User: How does an antibody grip a site made mostly of loops, where exposed backbone and basic side chains lie among small hydrophobic patches? My target is a response regulator receiver protein from the Rhizobium/Agrobacterium group, and the binder is an Fv.

Target: MEKNNQNLFSGMRVLIVEDEYFLADETRRRLQDLGATVVGPAAKVSRALDLIAREHIDAAIIDVYLGDELAFAVADELEERGISFVFATGYDPSSMPGKYKRFALCVKPIELERVAVALSLCRPD

Starting binder: VH: EVQLVESGGGLVQPGGSLRLSCAASGFTLSKYYMNWVRQAPGKGLEWVGQIQNKLNSSTTHYAESVKGRFTISRDDSKNSLYLQMNSLKTEDTAVYYCAREDGKPDNRIYWGQGTTVTVSS VL: DIVMTQTPLSLSVTPGQPASISCKSSQSRFKDYFKKYLNWVLQKPGQSPQRLIYEASNRDSGVPDRFSGSGSGTDFTLKISRVEAEDVGVYYCMQDWSLLTFGQGTKLEIK

Computed backbone of the complex, before any changes:
Amino acid sequence: MEKNNQNLFSGMRVLIVEDEYFLADETRRRLQDLGATVVGPAAKVSRALDLIAREHIDAAIIDVYLGDELAFAVADELEERGISFVFATGYDPSSMPGKYKRFALCVKPIELERVAVALSLCRPD
Amino acid sequence: EVQLVESGGGLVQPGGSLRLSCAASGFTLSKYYMNWVRQAPGKGLEWVGQIQNKLNSSTTHYAESVKGRFTISRDDSKNSLYLQMNSLKTEDTAVYYCAREDGKPDNRIYWGQGTTVTVSS
Amino acid sequence: DIVMTQTPLSLSVTPGQPASISCKSSQSRFKDYFKKYLNWVLQKPGQSPQRLIYEASNRDSGVPDRFSGSGSGTDFTLKISRVEAEDVGVYYCMQDWSLLTFGQGTKLEIK
């Protein structure tokens, strides 16, 4: 990992979809330290969809599981709009349902350098 | 056309080792979740293990019955999937299939023809 | 791991008569989504498994309309309205929600 990676998300507007407050806040802070403007965080599917409709979003990090709902409708909308995203989960990656296995999945705790690679923002090391 | 061809099956003694191969054609194997599924004589289908796509770091998972003895790997240059089976037991006797999950909305599963492993004294 | 439980494990059916196979899933959390990941697979004698039904109720290409799938939550059913000789084999329910797991299989025979 290069020492000058602190601008990996520079100039990007990144949506966070995450229902756990402390984790969402930590992810927001870390993205801001890497140069991002954070959209959200959104804790529910309905709020995430509203932000996607109203805000300019360059990329997203979305939790697969948002309490008692799943984020797949958010993924569908992001894909329809051509917005790059990664899934995040605290669950075993094997629990990614089959129809979404073509997308990147990051197991928490999220390593933002790996997220940047998955979003094609930097070369993998 | 998607094709999967298993090979490397045979007769082996208990405690022995065997390596199965699955040659893929018509697609880039490293873009997909790949599975090994087996079927003992007269028994049902049993999932053995999975290797995830390269995008998800090629992470592997195993059924409890084979964990620690079987290893799944992939050789991207040969577009081939492998199952290394060590410390074989008579209960590992089965036809072994490789299977691709396509990851599209209907998640179609593509099966090979199978290769037979017999573990016997 | 998600456990799939089939009943019955064996059916012997007079040609032309209906058959019904039940499948229950141990996945109770998010069960309203589970049907999208519920499949029925047929293995005919001497052949590799092949998909009949996906997403609980959608017939795969080339599958006769005498096969139908239904269910939601944790309970799913495969029905064959009129069993024919070519329908013999072992039927599996399978989930692709988390890993792949199969029911025990239901052997269909003609009597």

Model: It has to satisfy polar groups while covering the greasy ones. The structures and outcomes here all come from computation, not from an assay. Numbering is sequential along each chain, and binder residues are marked heavy or light.

User: Heavy Asn56 hydrogen-bonds to the backbone of target Phe103 and Leu105. Is heavy Asn56Thr an upgrade?

Model: No, it is a large predicted downgrade, so the start remains the incumbent. No reliable bound arrangement emerges. Threonine is branched and lacks the amide, so it probably cannot bridge those backbone groups.

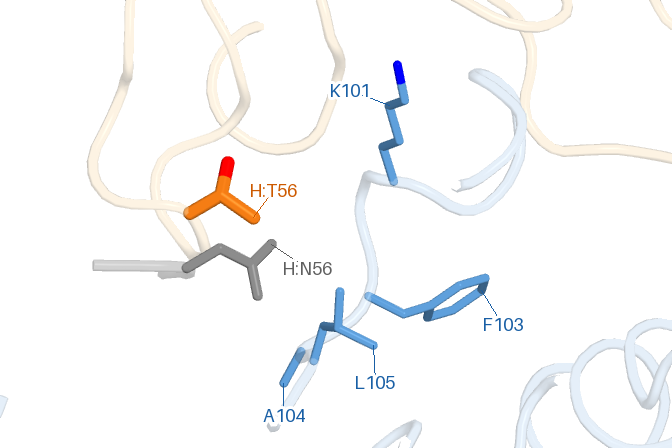
Heavy Asn56Thr near target Phe103 and Leu105, with the old side chain gray, the new one orange and target residues blue. In every panel, a dashed line is a polar contact in that particular model; some don't hold up in repeat predictions, and the text doesn't count them.

User: Light Ser98 rests against target Ser95. Is light Ser98Gly an improvement over the incumbent?

Model: Yes, a predicted improvement, and this design becomes the incumbent. The glycine backbone hydrogen-bonds to target Lys101. Removing the side chain may let the loop settle closer.

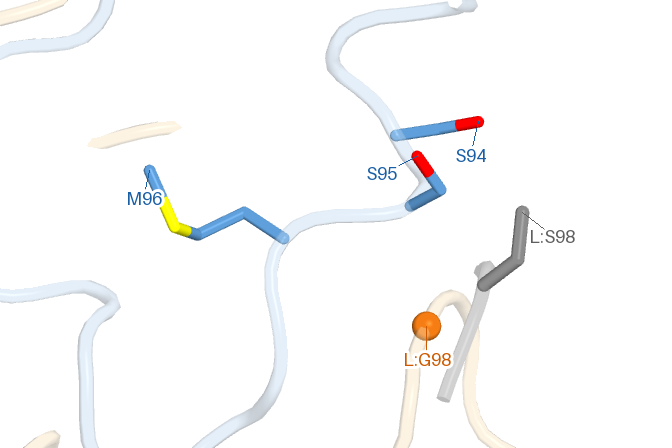
Light Ser98Gly with target Ser94, Ser95 and Met96.

User: The backbones of heavy Gly103 and Pro105 hydrogen-bond to target Arg102 and Lys99, respectively. Predict the effect of heavy Gly103Thr plus Pro105Glu on complex formation.

Model: It is predicted to be strongly disfavoured. The glutamate forms a salt bridge with target Arg102, but the threonine finds no lasting partner, and heavy Asn107 leaves target Gly98. Replacing glycine and proline may reshape the loop, though neither mutation can be blamed alone.

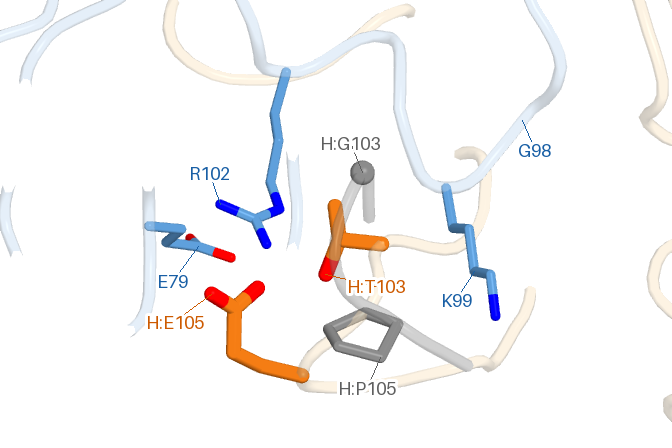
Heavy Gly103Thr and Pro105Glu with target Gly98, Lys99 and Arg102.

User: Heavy Asn107 lies against target Gly98. What is the impact of heavy Asn107Val on binding strength?

Model: Predicted strength falls sharply, and the binder cannot be placed with confidence. A branched, nonpolar side chain may suit this stretch of exposed backbone poorly.

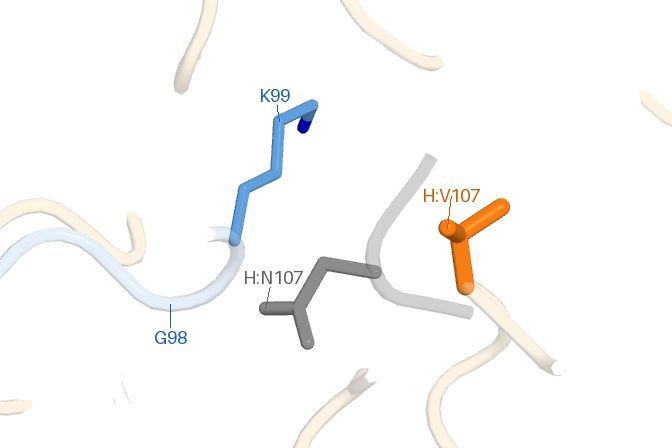
Heavy Asn107Val with target Gly98 and Lys99.

User: Heavy Gln52 grazes target Pro93 and Ser94. Does the binder bind better with heavy Gln52Ile?

Model: No, predicted binding is about the same, so the incumbent stays. Isoleucine meets target Pro93, and heavy His61 gains a hydrogen bond to target Asp92. However, light Gly98 and Leu99 lose backbone hydrogen bonds to target Lys101 and Ser94, so gains and losses may cancel.

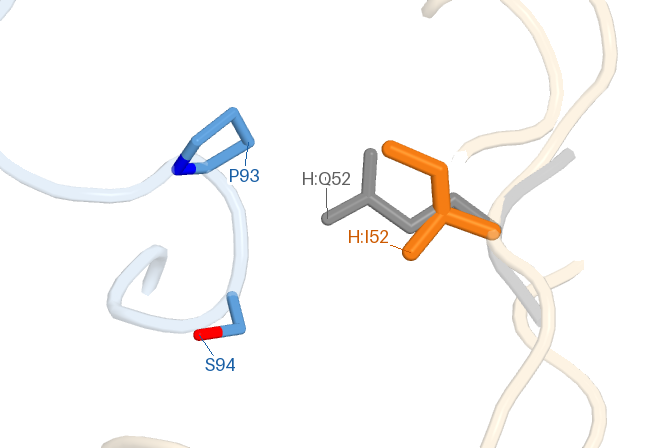
Heavy Gln52Ile with target Pro93 and Ser94.

User: Light Phe30 sits against target Tyr65, Asp68, Glu69 and Leu70. Would light Phe30Lys bind any differently?

Model: No, essentially no differently in the prediction, and phenylalanine stays. Lysine only brushes target Tyr65 and Ser95, and light Lys36 nears the like charge of target Lys99. Possibly in compensation, light Trp97 reaches target Phe72 and the light Asp96 backbone bonds to target Lys101.

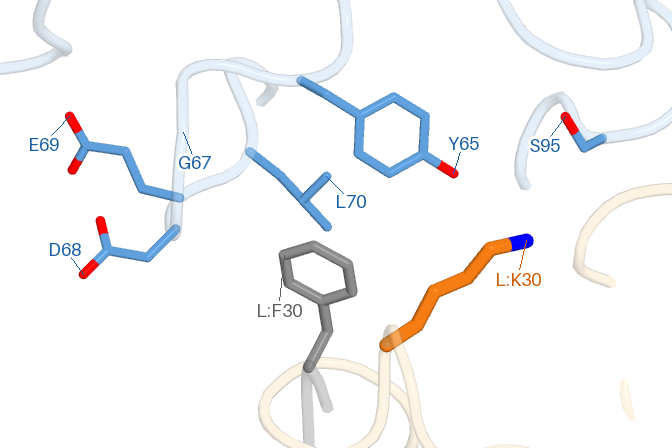
Light Phe30Lys with target Tyr65, Asp68, Glu69 and Leu70.

User: Light Gly98 hydrogen-bonds through its backbone to target Lys101. Is light Gly98Gln an upgrade?

Model: No, a predicted downgrade. Glutamine leans on target Ser94, while light Leu99 loses its backbone bond to that residue and light Trp97 leaves target Pro97. Glycine outranks both serine and glutamine here, suggesting that a side chain gets in its neighbours' way.

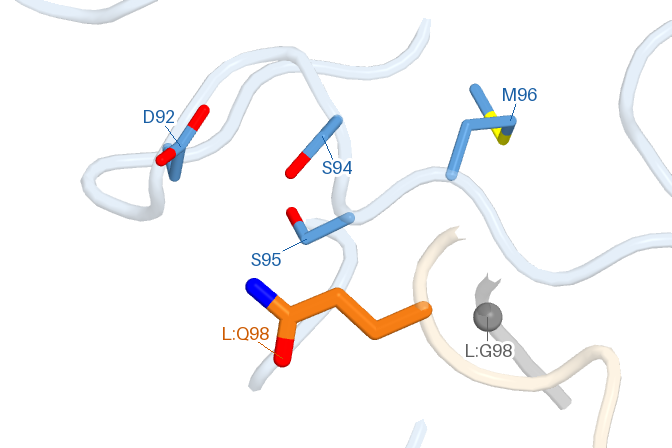
Light Gly98Gln with target Ser94, Ser95 and Met96.

User: Light Tyr33 contacts target Leu70. Is light Tyr33Leu an improvement over the incumbent?

Model: No, it is predicted to be a step backward. Leucine still touches target Leu70, and light Gly98 gains a backbone bond to target Met96. Light Lys36 approaches target Lys99, which could add repulsion, but the contacts do not clearly explain the loss.

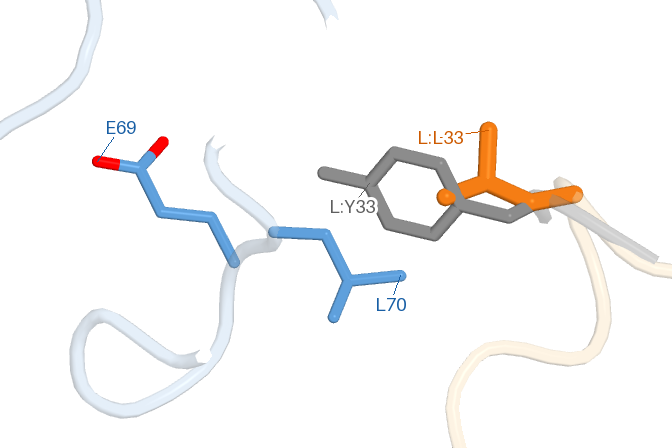
Light Tyr33Leu with target Glu69 and Leu70.

User: Heavy Lys104 makes only glancing contact with target Lys99 and Arg102. How does heavy Lys104Arg affect complex formation?

Model: Complex formation is predicted to be favoured, making this the incumbent. The new arginine lies close to target Arg102 despite their like charges. Flat guanidinium groups can stack, which might help, but the contacts leave the gain unexplained.

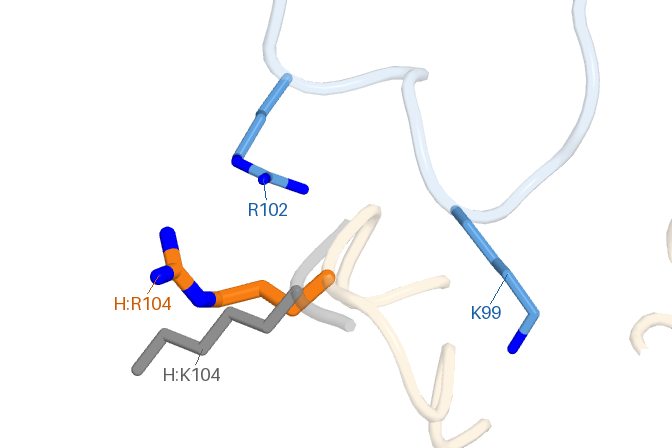
Heavy Lys104Arg with target Lys99 and Arg102.

User: Heavy Tyr33 presses against target Lys101. Identify the impact of heavy Tyr33Trp on binding strength.

Model: Computed strength decreases. Tryptophan touches target Ser94, Met96 and Lys101 and hydrogen-bonds to that lysine's backbone, yet light Glu55 loses its salt bridge to target Lys99. The larger ring may gain local contact by shifting the wider interface.

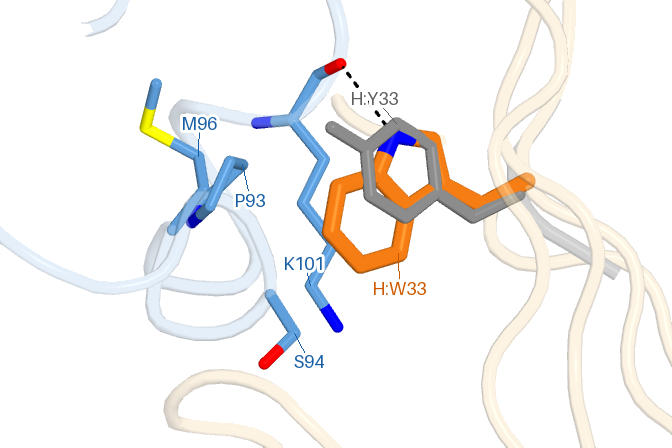
Heavy Tyr33Trp with target Ser94, Met96 and Lys101.

User: Heavy Asn107 touches target Gly98, and light Tyr37 lies against target Pro97 and Lys99. Is binding better with heavy Asn107Val plus light Tyr37Asn?

Model: No, it is predicted to be worse. Valine makes no consistent contact, while the new asparagine keeps target Pro97 and bonds to the target Gly98 backbone. Light Asp96 and Trp97 gain hydrogen bonds, but heavy Gly103 and light Arg29 lose theirs to target Arg102 and Tyr91, and heavy Arg104 nears target Lys99. Valine is a plausible culprit given its earlier result, though the light mutation is not tested alone.

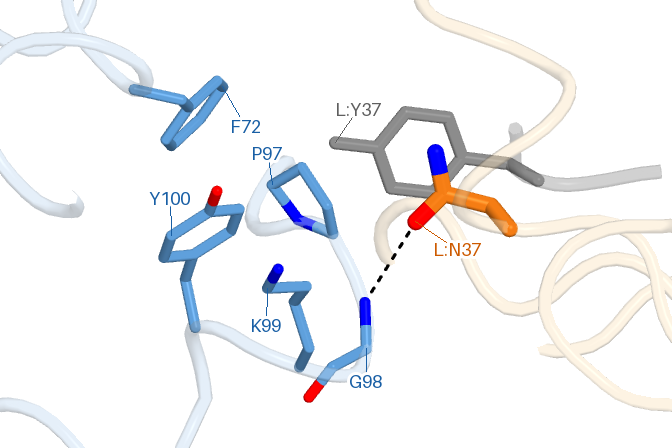
Light Tyr37Asn with target Pro97, Gly98 and Lys99.

User: Heavy Glu101 lies alongside target Lys101 and forms a salt bridge with it. Is heavy Glu101Trp an upgrade?

Model: No, a severe predicted downgrade, with no dependable model of the complex. The mutation probably both removes the lysine's counter-charge and crowds its space.

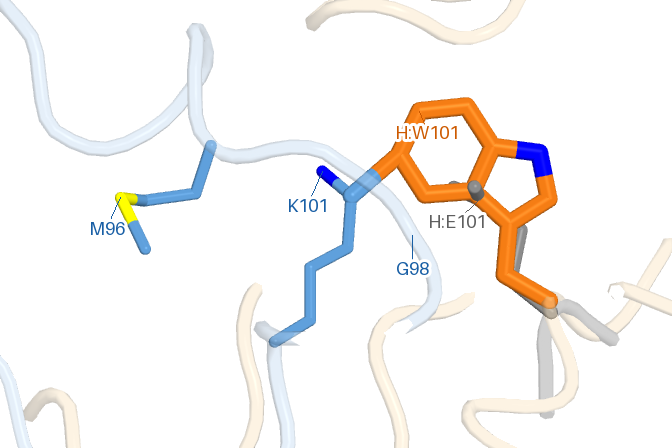
Heavy Glu101Trp with target Met96, Gly98 and Lys101.

User: Heavy Ser57 scarcely reaches target Arg114, while light Tyr33 touches target Leu70 and hydrogen-bonds to its backbone. Would heavy Ser57Leu plus light Tyr33Asn bind any differently?

Model: Yes, more strongly in the prediction, and both mutations enter the incumbent. Leucine settles against target Arg114, and asparagine keeps contact with target Leu70 without the hydrogen bond. Heavy Leu55 reaches target Ala118, and heavy Gly103 and light Asp96 add backbone bonds to target Arg102 and Lys101, although light Arg29 loses target Tyr91. Better packing along the target helix may contribute, but neither mutation can take the credit alone.

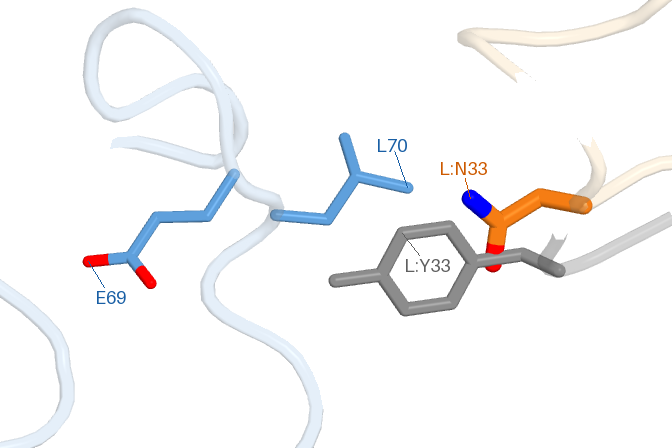
Light Tyr33Asn with target Glu69 and Leu70.

User: The heavy Gly103 backbone hydrogen-bonds to target Arg102, including to its main chain. Is heavy Gly103Ser an improvement?

Model: No, a predicted step backward. Serine touches target Arg102 and retains some hydrogen bonding, but the bond between main chains disappears, and heavy Asn107 leaves target Gly98. The loop may need a conformation that glycine adopts more easily.

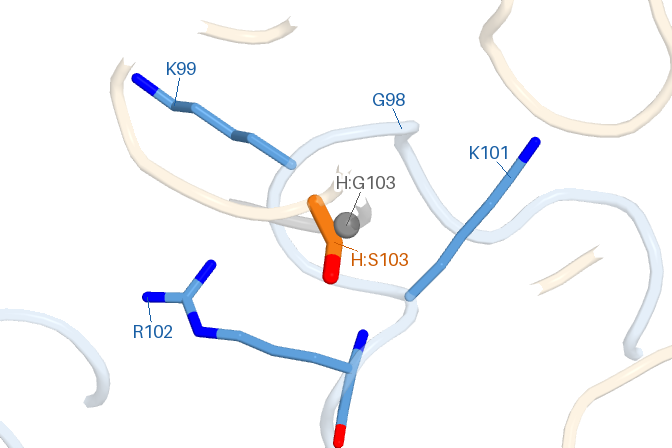
Heavy Gly103Ser with target Gly98 and Arg102.

User: From that same glycine, bonded to target Arg102, predict the effect of heavy Gly103Asp on complex formation.

Model: It is predicted to be disfavoured. Aspartate touches target Arg102 and still bonds to it through its own backbone, but again the link between main chains is lost. Loop geometry seems to matter more here than complementary charge.

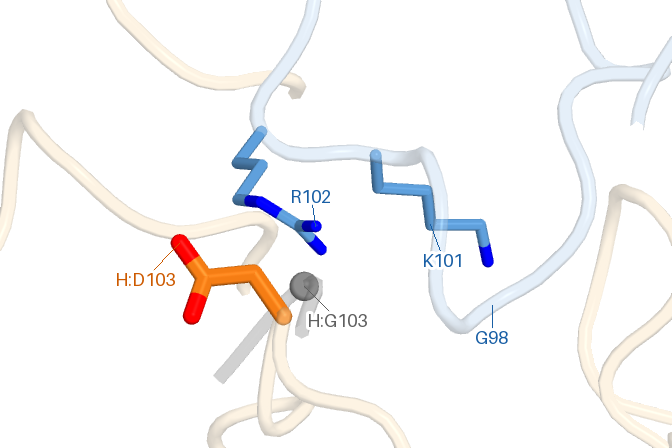
Heavy Gly103Asp with target Lys101 and Arg102.

User: Light Asp96 uses its backbone to hydrogen-bond to target Gly98 and Lys101. What does light Asp96Ser do to binding strength?

Model: Expected strength drops steeply, and no convincing complex forms in the prediction. Backbone contacts alone do not explain this. The carboxylate may hold the loop in shape or complement the basic target surface.

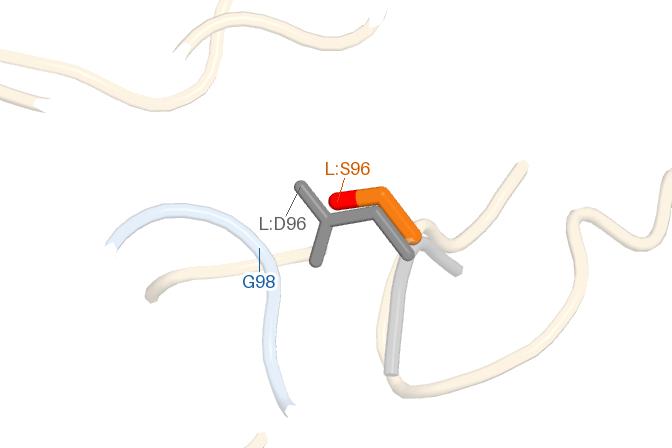
Light Asp96Ser with target Gly98.

User: Which design ranks highest overall?

Model: The one carrying heavy Ser57Leu and Lys104Arg with light Tyr33Asn and Ser98Gly. It is predicted to bind far better than the start, with a confidently modelled interface.

Its sequence: VH: EVQLVESGGGLVQPGGSLRLSCAASGFTLSKYYMNWVRQAPGKGLEWVGQIQNKLNLSTTHYAESVKGRFTISRDDSKNSLYLQMNSLKTEDTAVYYCAREDGRPDNRIYWGQGTTVTVSS VL: DIVMTQTPLSLSVTPGQPASISCKSSQSRFKDNFKKYLNWVLQKPGQSPQRLIYEASNRDSGVPDRFSGSGSGTDFTLKISRVEAEDVGVYYCMQDWGLLTFGQGTKLEIK

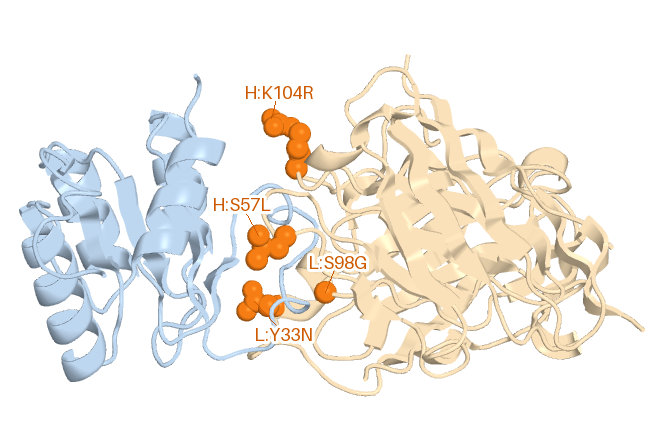
The whole final complex, with the target pale blue, the binder pale orange and side chains that differ from the start as orange spheres.

User: What does this target want from a binder?

Model: The predictions favour a close, polar fit to the target loop around Gly98 to Arg102. Heavy Glu101 supplies a counter-charge to target Lys101, with heavy Tyr33 alongside, while light Asp96 and heavy Asn107 meet target Gly98. Farther along, the heavy Asn56 amide bonds to exposed backbone. Glycine is preferred at heavy 103 and light 98, where the main chain makes the contact, and arginine outranks lysine at heavy 104.

Around this core, heavy Leu55 and Leu57 cover the target helix and light Trp97 covers target Leu70, Phe72 and Pro97, although heavy Leu57 is supported only together with light Asn33. Heavy 52 and light 30 tolerate the replacements tried. The predictions argue against adding side chains at those glycines, replacing the core acids or amides, enlarging heavy Tyr33 to tryptophan, or placing leucine at light 33.